Side-chain requirements for an antibody Fv against a YlbF family regulator

The site on this YlbF family regulator from Chloroflexota poses a problem of mixed chemistry. Its mostly helical surface sets leucine, methionine, phenylalanine and valine among glutamines and charged residues, so a binder must cover nonpolar patches while accommodating their polar neighbours. All structures and binding outcomes described here were computed, and none came from measurement.

Target sequence: MNDQVNEDIEIASSSIVKQSARDFAAAIAETPQFKAFEQAAYAFRNDQAAQQAMQALQQKQQSLRPLMQLNALNNIQREELLELQSAFTSQPVVQEYFSAQVELTTLCQALGDELSGAIGLNYAAACVASCCG

Starting Fv: VH: QVHLVQSGAEVKEPGSSVTVSCKASGGTLHHLYISWVRQAPGQGLEWMGGIRLRHGKTTSAQRFQGRVTFTADESTTTVYMDLSSLRSDDTAVYYCARLSFVLFLSSSSTVLQIIDSWGQGTLVTVSS VL: EIVMTQSPATLSLSSGERATLSCRASRSVSDAVAWYQQKPGQAPRLLIYDELLSRTGFSARFAGSGSGTEFTLTISSLQSEDSAIYYCQQLGFFYTLTFGQGTKVEIK

Co-folded model of the target and the binder:
């Protein structure tokens, strides 16, 4: 099949491939996952409490990084990191941002898997009719 | 702090269906992901599937596909698990559980999902 | 398709002793597992999920460690309220959950 159908392979049709890539990107931008991610990222970036909590956690992580690499934190330092993480991750805009990020990543992984399947030699089975997707 | 309250215990006949509800309150409810986990007497925890409260997206463990349905009512922050064609080996305590995101600080602040809240459990007994 | 295997099935120790519970993944998915405690007649509850934050969260006596496919939970000084079943769960980005079969900890 592969060799019999390549008599006019579009190796020289890079413009068609480039246009398809632009169309694909435009379609991704219209997905609920991408729109939710943009909205959540905007809300997160503009939430003062969430940004202050993130900075506090990051500053503490940086100051403790040598001890963290040696697994040498004391209990007070561990409690402080847990409290800073909790103060950060408990913010509603942070949870929404993480959720939107995971949903978009999951979509991108599914699209990557679909492309790998379509490029692979096993397309002909239509991915077992159960999928059509 | 999110709190999950489940419906009461049920006794069912083989071949019938059961609906277990899980009402969420308190804490952050925006991207509420509810997993369902059951535990047969003397056995471990078995994941059944889950639902995102918003938008109603569901995932079911393959073992339960065709028998389990998850639904949600956003206005009451309640999710439902319907299990059909009950058998005696479906006798178990059914838990709803909230997935939440945390940072794994051992690496570059990787975002991971954990279960941070469990409902009290609903005993479903399938008698013959 | 991940199988989480815990050992031992039952661990019987005296109060004050150090308990070590093992959890092995059939393949490496992440370097983190979560540990849950379940007392009789109760729902499980989260204990710990990050090695760097060991001895924090719900109890200072609990420490998690490990990476790859081998993970441990250590209880530094066993007390009567620690009598429970402990489950490990692999962490990742996916919405599916896999639990170990549990280790029962008993106080002699």
């Amino acid at each position: 099949m592969n060799d019999q159908v390549n008599e006019d392979i579009e190796i020289a049709s890079s413009s068609i491939v480039k246009q398809s890539a632009r169309d694909f990107a435009a379609a991704i931008a219209e997905t609920p996952q991408f729109k939710a991610f943009e909205q959540a990222a905007y809300a997160f970036r503009n939430d003062q409490a969430a940004q202050q909590a993130m900075q506090a956690l990051q500053q503490k992580q940086q100051s403790l990084r040598p001890l963290m690499q040696l697994n040498a934190l004391n209990n007070i330092q561990r409690e402080e990191l847990l409290e800073l993480q909790s103060a950060f991750t408990s913010q509603p805009v942070v949870q929404e941002y993480f959720s939107a990020q995971v949903e978009l990543t999951t979509l991108c992984q599914a699209l990557g898997d679909e492309l790998s399947g379509a490029i692979g030699l096993n397309y002909a089975a239509a991915c077992v009719a159960s999928c059509c997707g | 702090q999110v709190h999950l309250v489940q419906s009461g215990a049920e006794v069912k006949e083989p071949g019938s269906s059961v609906t277990v509800s899980c009402k969420a309150s308190g804490g952050t409810l925006h991207h509420l992901y509810i997993s369902w986990v059951r535990q047969a007497p003397g056995q471990g925890l078995e994941w059944m599937g889950g639902i995102r409260l918003r938008h109603g997206k569901t995932t079911s463990a393959q073992r339960f596909q065709g028998r389990v349905t998850f639904t949600a009512d956003e206005s009451t922050t309640t999710v439902y698990m319907d299990l059909s064609s009950l058998r005696s080996d479906d006798t178990a305590v059914y838990y709803c559980a909230r997935l939440s995101f945390v940072l794994f600080l051992s690496s570059s602040s990787t975002v991971l999902q954990i279960i941070d809240s469990w409902g009290q459990g609903t005993l479903v007994t399938v008698s013959s | 398709e991940i199988v989480m295997t815990q050992s031992p099935a039952t661990l019987s120790l005296s109060s004050g002793e150090r308990a070590t519970l093992s959890c092995r993944a059939s393949r490496s998915v992440s370097d983190a597992v979560a540990w849950y405690q379940q007392k009789p007649g109760q729902a499980p509850r989260l204990l710990i999920y990050d090695e760097l934050l060991s001895r924090t969260g719900f109890s200072a006596r609990f420490a998690g460690s490990g990476s790859g496919t081998e993970f441990t939970l250590t209880i530094s000084s066993l007390q009567s309220e620690d009598s429970a079943i402990y489950y490990c769960q692999q962490l990742g980005f996916f919405y599916t959950l896999t639990f170990g079969q549990g280790t029962k900890v008993e106080i002699k």

Residues are numbered sequentially along each chain, without an antibody numbering scheme. Each step was made on the best design so far, called the reference, which was initially the starting Fv.

Step 1 combined heavy-chain Thr28 to Ser, His30 to Asn and Leu105 to Ile with light-chain Leu53 to Asn, and was predicted to be harmful. Light-chain Leu53 had rested on target Leu81 and Leu82, and heavy-chain Leu105 on target Gln61, while the other two positions only grazed the surface. An amide is a poor partner for leucines, but the variant could not be placed reliably and no single cause could be assigned.

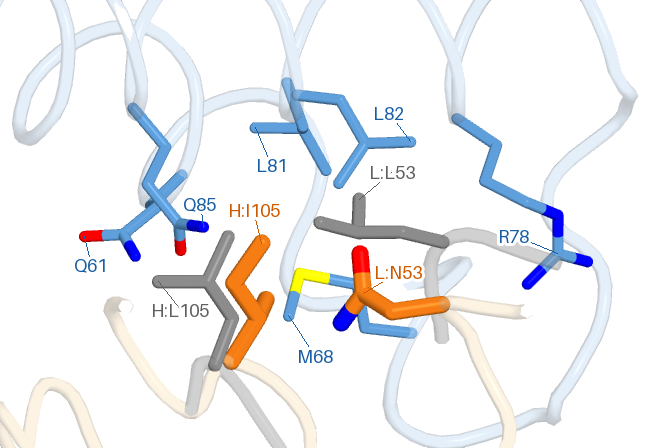
Heavy-chain Leu105 to Ile and light-chain Leu53 to Asn near target Gln61, Leu81 and Leu82, with old side chains gray, new ones orange and target residues blue. These views use one predicted model apiece and draw its polar contacts as dashes; the discussion ignores those that don't recur across predictions.

In step 2, heavy-chain Phe101 to Trp weakened the modelled interaction. This CDR-H3 phenylalanine had packed against target Gln95, Phe98, Ser99 and Val102. With tryptophan the binding arrangement became uncertain, suggesting that the larger ring did not fit the same space.

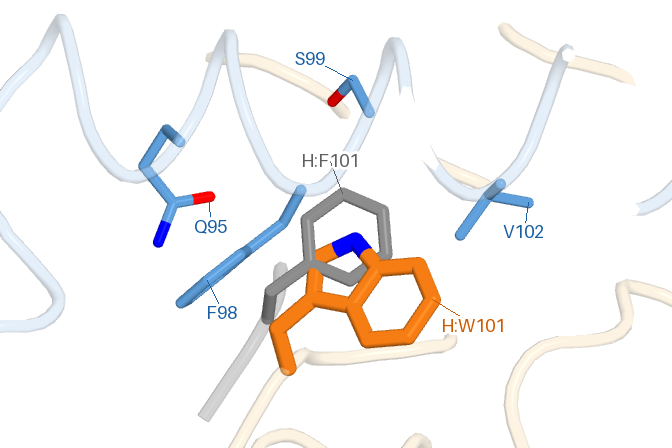
Heavy-chain Phe101 to Trp beside target Gln95, Phe98, Ser99 and Val102.

Light-chain Leu52 to Ile, in step 3, was predicted to be harmless. The isomer preserved the CDR-L2 contact with target Met68 and added a backbone hydrogen bond to target Arg78. That bond brought no evident gain, and the reference was retained.

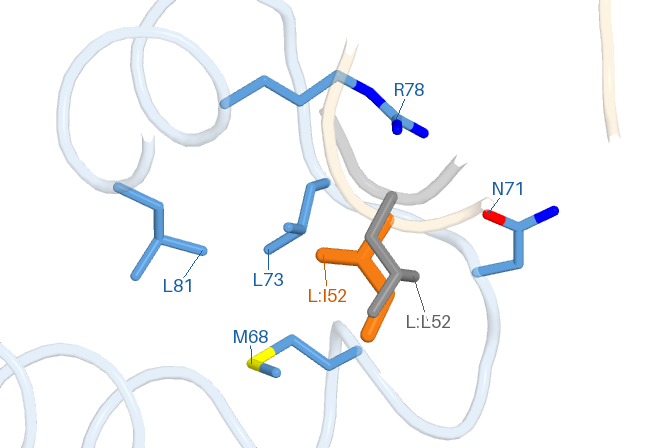
Light-chain Leu52 to Ile near target Met68 and Arg78.

Step 4 introduced heavy-chain Ser100 to Ala and Phe101 to Ser together with light-chain Glu51 to Asp and Leu52 to Phe. The variant was predicted to bind much more weakly and had no dependable orientation. Heavy-chain Ser100 and light-chain Glu51 had made little or no contact. Likelier causes were the removal of the ring beside target Phe98 and Val102, or the added bulk beside target Met68.

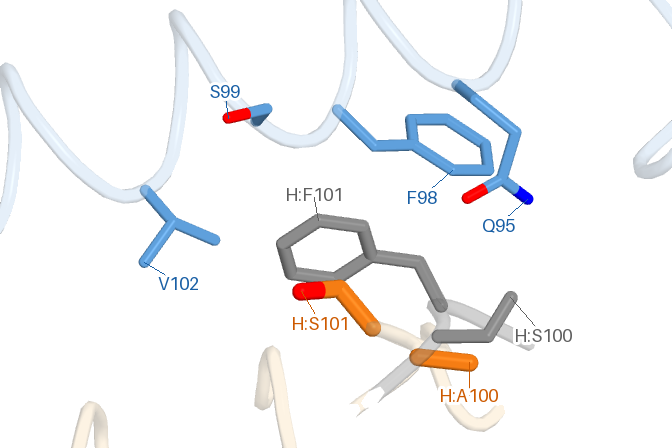
Heavy-chain Ser100 to Ala and Phe101 to Ser, overlaid on the earlier pose near target Phe98 and Val102.

With heavy-chain Phe101 to Ile and Val102 to Ser, plus light-chain Tyr49 to Leu and Thr56 to Asn, the modelled interaction became much weaker in step 5. Leucine could not reproduce the hydrogen bond from light-chain Tyr49 to target Gln85, and isoleucine lacked the flat face of heavy-chain Phe101. Light-chain Thr56 had also lain against target Arg78. These losses could not be separated, and the new contacts were unresolved.

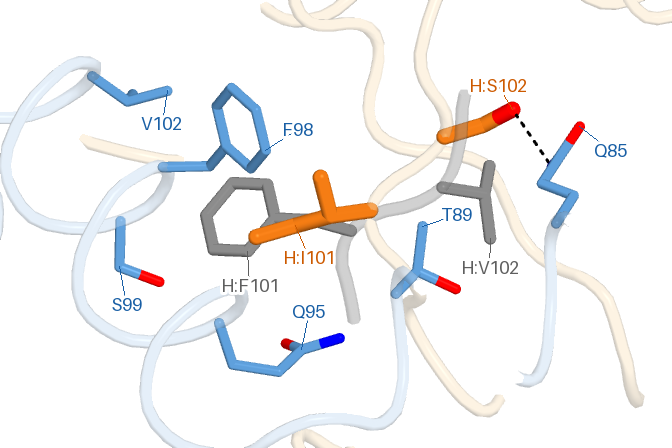
Heavy-chain Phe101 to Ile and Val102 to Ser near target Gln85, Phe98 and Val102.

Step 6, heavy-chain Leu103 to Lys, left predicted binding essentially unchanged and was not adopted. The backbone hydrogen bond to target Gln85 survived, while side-chain packing moved from target Gln85 and Phe88 to Phe98. Light-chain Tyr49 gained packing on target Gln85, and light-chain Tyr95 lost it on target Val102. The hydrocarbon stem of lysine probably stood in for leucine.

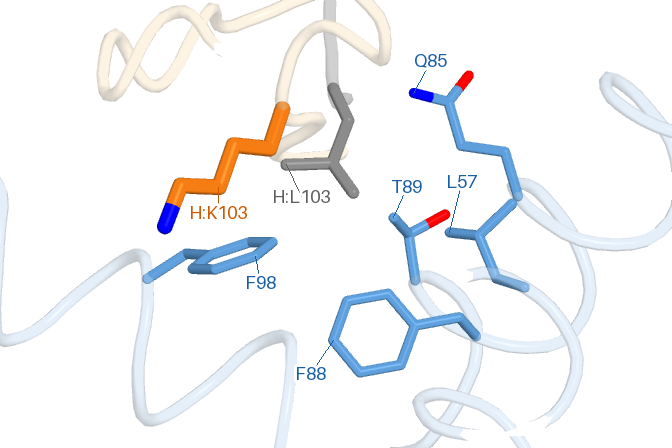
Heavy-chain Leu103 to Lys among target Gln85, Phe88 and Phe98.

In step 7, light-chain Ser54 to Arg was predicted to be neither helpful nor harmful, so the reference stood. Serine had only brushed target Arg78, and arginine placed a like charge close to it. Exposure to solvent may have softened the repulsion.

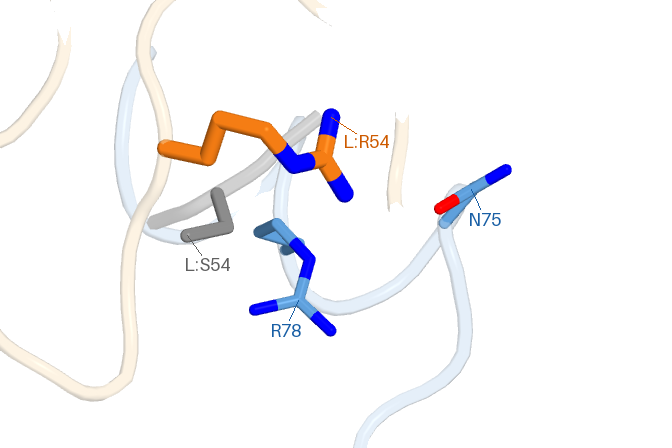
Light-chain Ser54 to Arg near target Asn75 and Arg78.

Heavy-chain Phe101 to His gave a variant predicted to bind more weakly in step 8. No trustworthy arrangement replaced the original packing around target Phe98 and Val102. Histidine is smaller and more polar than phenylalanine, so this result and the tryptophan result implied that aromaticity alone was insufficient.

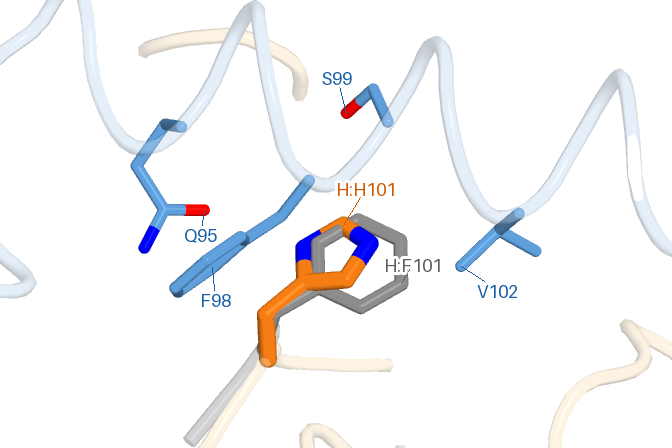
Heavy-chain Phe101 to His beside target Gln95, Phe98, Ser99 and Val102.

Step 9 made heavy-chain Thr28 to Tyr, Phe101 to Leu and Ser109 to Leu, along with light-chain Arg55 to Leu. The set was predicted to be harmful, and its placement was uncertain. Of the replaced residues, only heavy-chain Phe101 had been firmly engaged. Leucine may have covered target Phe98 and Val102 less well, although the peripheral substitutions could have contributed.

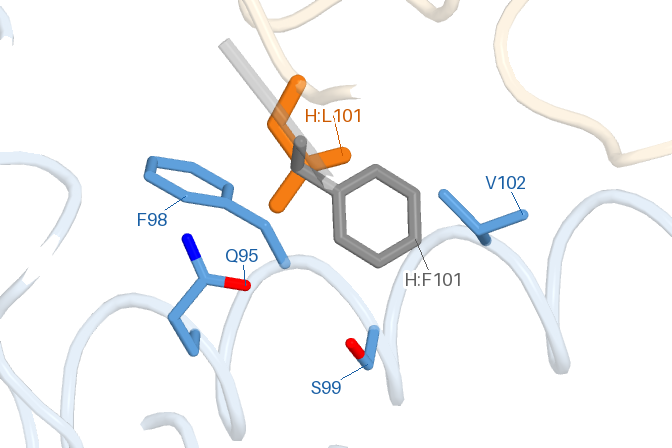
Heavy-chain Phe101 to Leu beside target Gln95, Phe98, Ser99 and Val102.

In step 10, heavy-chain Arg54 to Lys, Phe101 to Asn and Leu105 to Ile, with light-chain Leu53 to Asp, greatly weakened the modelled interaction. Heavy-chain Arg54 had formed a salt bridge with target Glu96, which lysine could in principle retain. More plausibly, polar groups were unwelcome at the nonpolar patches around target Phe98 and Leu82, but no reliable structure was available to confirm this.

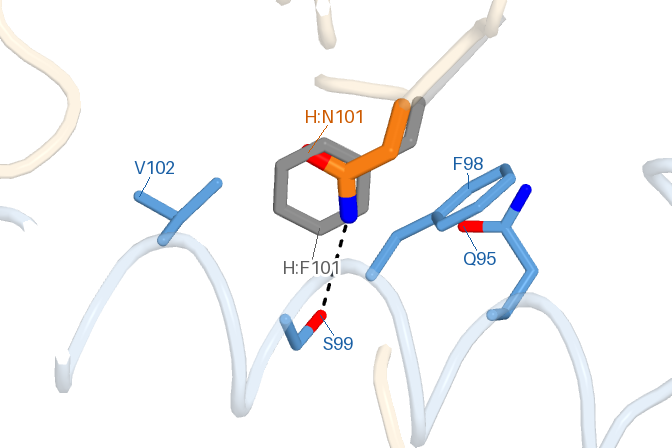
Heavy-chain Phe101 to Asn beside target Gln95, Phe98, Ser99 and Val102.

Heavy-chain Leu105 to Met was predicted to be harmless in step 11 and was not carried forward. The longer side chain kept target Gln61 and also reached target Met68, Leu81 and Gln85. Elsewhere, heavy-chain Gln113 met target Val102, light-chain Leu52 lost target Met68, and light-chain Tyr95 traded its hydrogen bond to target Glu103 for a backbone one to target Thr106. The gains and losses apparently cancelled.

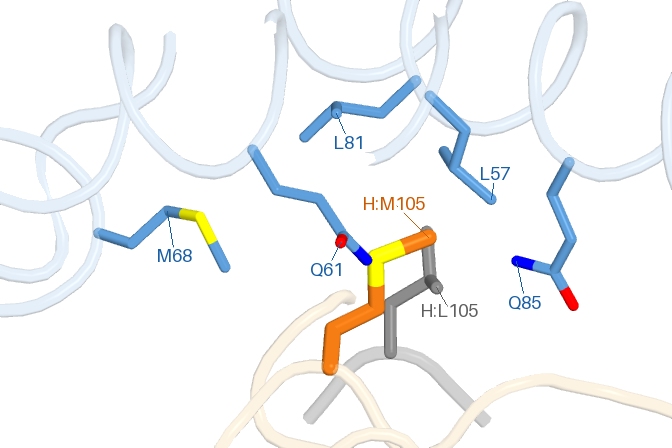
Heavy-chain Leu105 to Met among target Gln61, Met68, Leu81 and Gln85.

Step 12 combined heavy-chain His31 to Tyr, Leu105 to Asn and Ser106 to Phe with light-chain Phe93 to Leu. This variant was predicted to bind much more tightly and became the reference. Heavy-chain Ser106 had made no lasting contact, whereas Phe106 covered target Leu81, Leu82 and Gln85. Heavy-chain Tyr31 gave up the histidine's hydrogen bond to target Glu96 but lay against both Gln95 and Glu96. Heavy-chain Asn105 made only glancing contact, and light-chain Leu93 none that persisted.

The unchanged heavy-chain Ser108 also gained packing on target Met54 and Phe88 and a hydrogen bond to target Gln58. Burial of the leucine patch and closer seating of CDR-H3 offered a reasonable explanation, although no substitution was isolated.

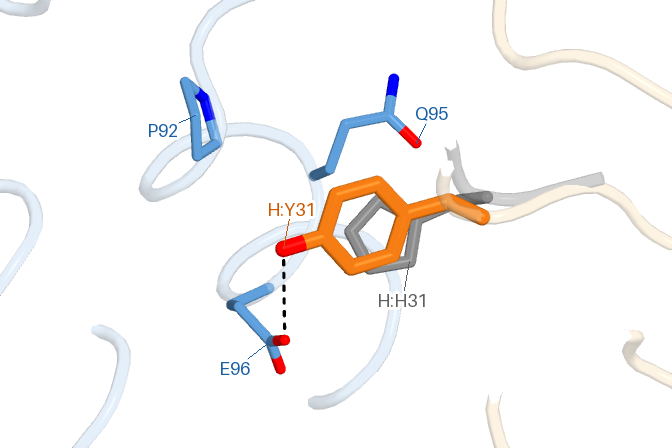
Heavy-chain His31 to Tyr near target Pro92, Gln95 and Glu96, with the old binder overlaid on the new pose.

In step 13, light-chain Phe94 to Thr strengthened the modelled interaction and was carried forward into a new reference. Phenylalanine had leaned on target Val102, whereas threonine packed against target Thr105, Thr106 and Gln109. The small, partly polar side chain probably matched this stretch of helix better. The gain came despite the loss of a salt bridge between heavy-chain Lys57 and target Glu103.

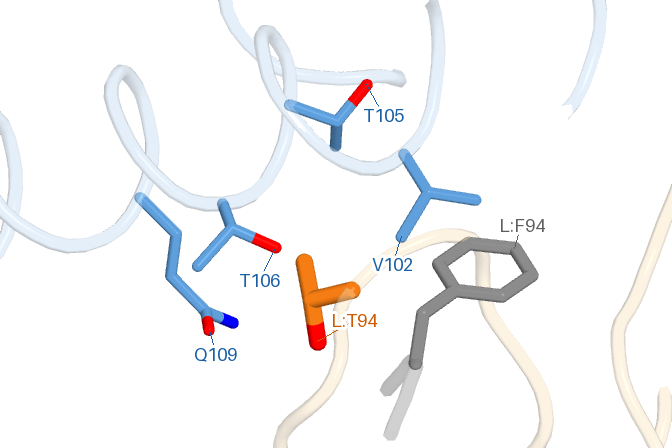
Light-chain Phe94 to Thr near target Val102, Thr105, Thr106 and Gln109.

Step 14 joined heavy-chain Tyr31 to Gln and Ser108 to Thr with light-chain Leu52 to Pro and Leu93 to Asp, and was predicted to be very harmful. All these positions contacted the target in the current reference, where light-chain Leu93 now rested on target Gln101, Val102 and Thr105. Aspartate put a charge there, glutamine removed the ring beside target Pro92, and proline may have distorted CDR-L2. The complex was too uncertain to distinguish these effects.

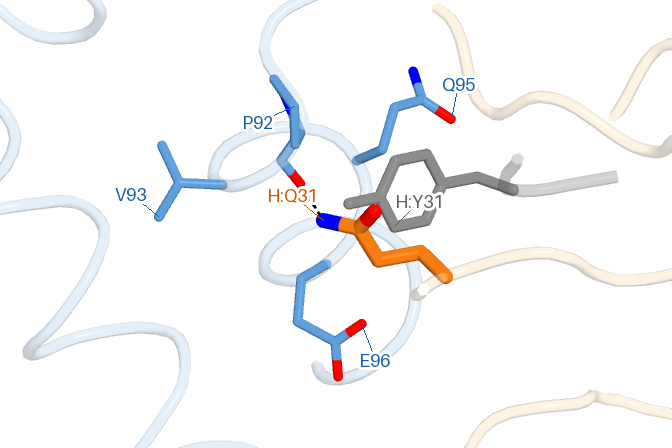
Heavy-chain Tyr31 to Gln near target Pro92, Gln95 and Glu96.

For heavy-chain Tyr31 to Trp and Ser108 to Asp, with light-chain Arg27 to Lys and Leu93 to Val, step 15 predicted weaker binding. Tryptophan kept target Gln95 and Glu96 and exchanged packing on target Pro92 for a hydrogen bond to its backbone. Aspartate retained target Met54 and Gln58 but lost Phe88, valine reached only target Thr105, and lysine gave up marginal contacts. Light-chain Thr94 also lost target Gln109, and light-chain Tyr95 its backbone bond to target Thr106. Reduced packing in both CDR3 loops was the likeliest explanation.

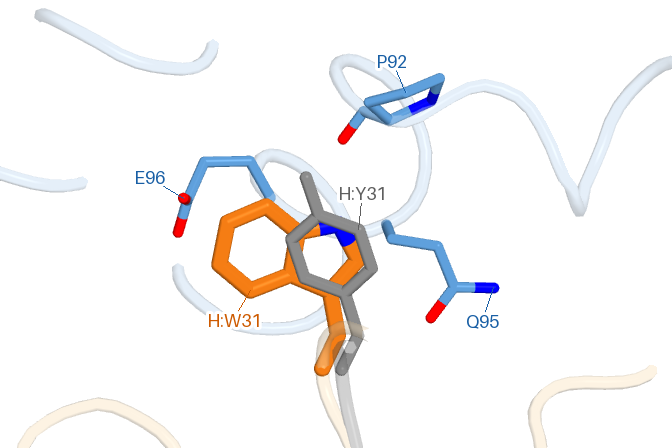
Heavy-chain Tyr31 to Trp near target Pro92, Gln95 and Glu96.

In step 16, heavy-chain Arg52 to His and light-chain Arg27 to Ser, Leu52 to Ser and Thr94 to Leu made the modelled interaction much weaker. Both arginines had been peripheral in the reference. Light-chain Ser52 lost the leucine's contacts with target Met68 and Asn71, and light-chain Leu94 lay against target Val102 and Glu103 instead of the threonines. The Fv shifted, and heavy-chain Ser108 lost its hold on the target. A restored salt bridge from heavy-chain Lys57 to target Glu103 and added contacts from heavy-chain Phe101 evidently did not compensate.

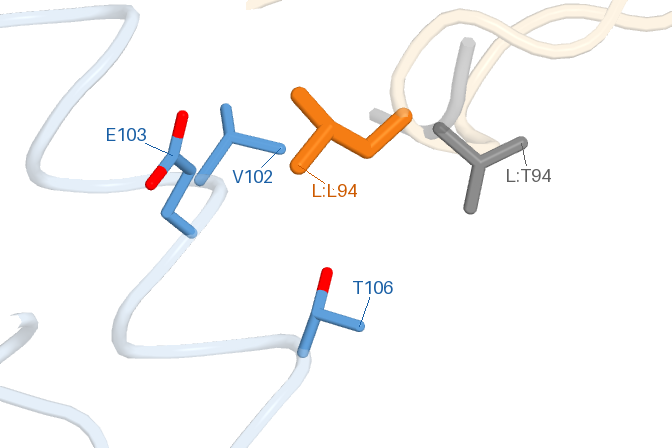
Light-chain Thr94 to Leu near target Val102, Glu103 and Thr106, with the old binder overlaid on the new pose.

The best design was that of step 13, carrying heavy-chain Tyr31, Asn105 and Phe106 and light-chain Leu93 and Thr94. Its interface was modelled with confidence, and it was predicted to bind much more tightly than the starting Fv.

Final Fv: VH: QVHLVQSGAEVKEPGSSVTVSCKASGGTLHYLYISWVRQAPGQGLEWMGGIRLRHGKTTSAQRFQGRVTFTADESTTTVYMDLSSLRSDDTAVYYCARLSFVLFNFSSSTVLQIIDSWGQGTLVTVSS VL: EIVMTQSPATLSLSSGERATLSCRASRSVSDAVAWYQQKPGQAPRLLIYDELLSRTGFSARFAGSGSGTEFTLTISSLQSEDSAIYYCQQLGLTYTLTFGQGTKVEIK

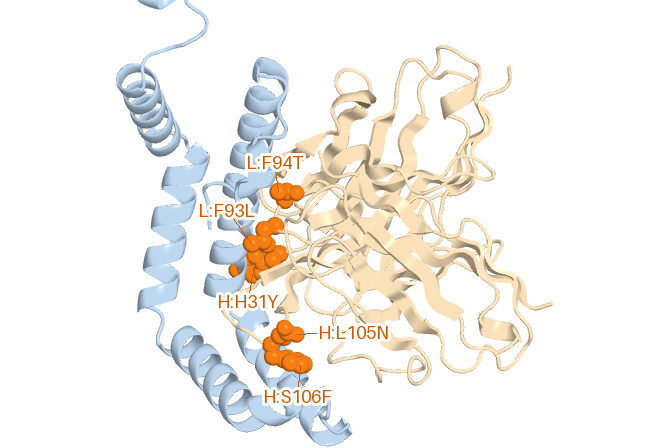
The final complex, with the target pale blue, the binder pale orange and side chains that differ from the start as orange spheres.

Overall, the predictions favored an interface centred on CDR-H3. Heavy-chain position 101 called for phenylalanine against target Gln95, Phe98 and Val102, since every variant replacing it fared worse, although only tryptophan and histidine were tested alone. Heavy-chain position 103 supplied a backbone hydrogen bond to target Gln85 and accepted leucine or lysine. On the evidence of combined substitutions, the predictions also favored heavy-chain Phe106 over target Leu81 and Leu82, a small Ser108 near target Gln58 and Phe88, and Tyr31 along target Pro92, Gln95 and Glu96.

In the light chain, the models favored aliphatic residues at positions 52, 53 and 93, facing target Met68, Leu82 and Val102 respectively, and threonine at position 94 beside target Thr105 and Thr106. Light-chain Tyr95 contributed hydrogen bonds to target Glu103 and Thr106. The predictions argued against placing short polar or acidic side chains on the nonpolar patches, using a bulky hydrophobic residue at light-chain position 94, or sacrificing close packing for a salt bridge.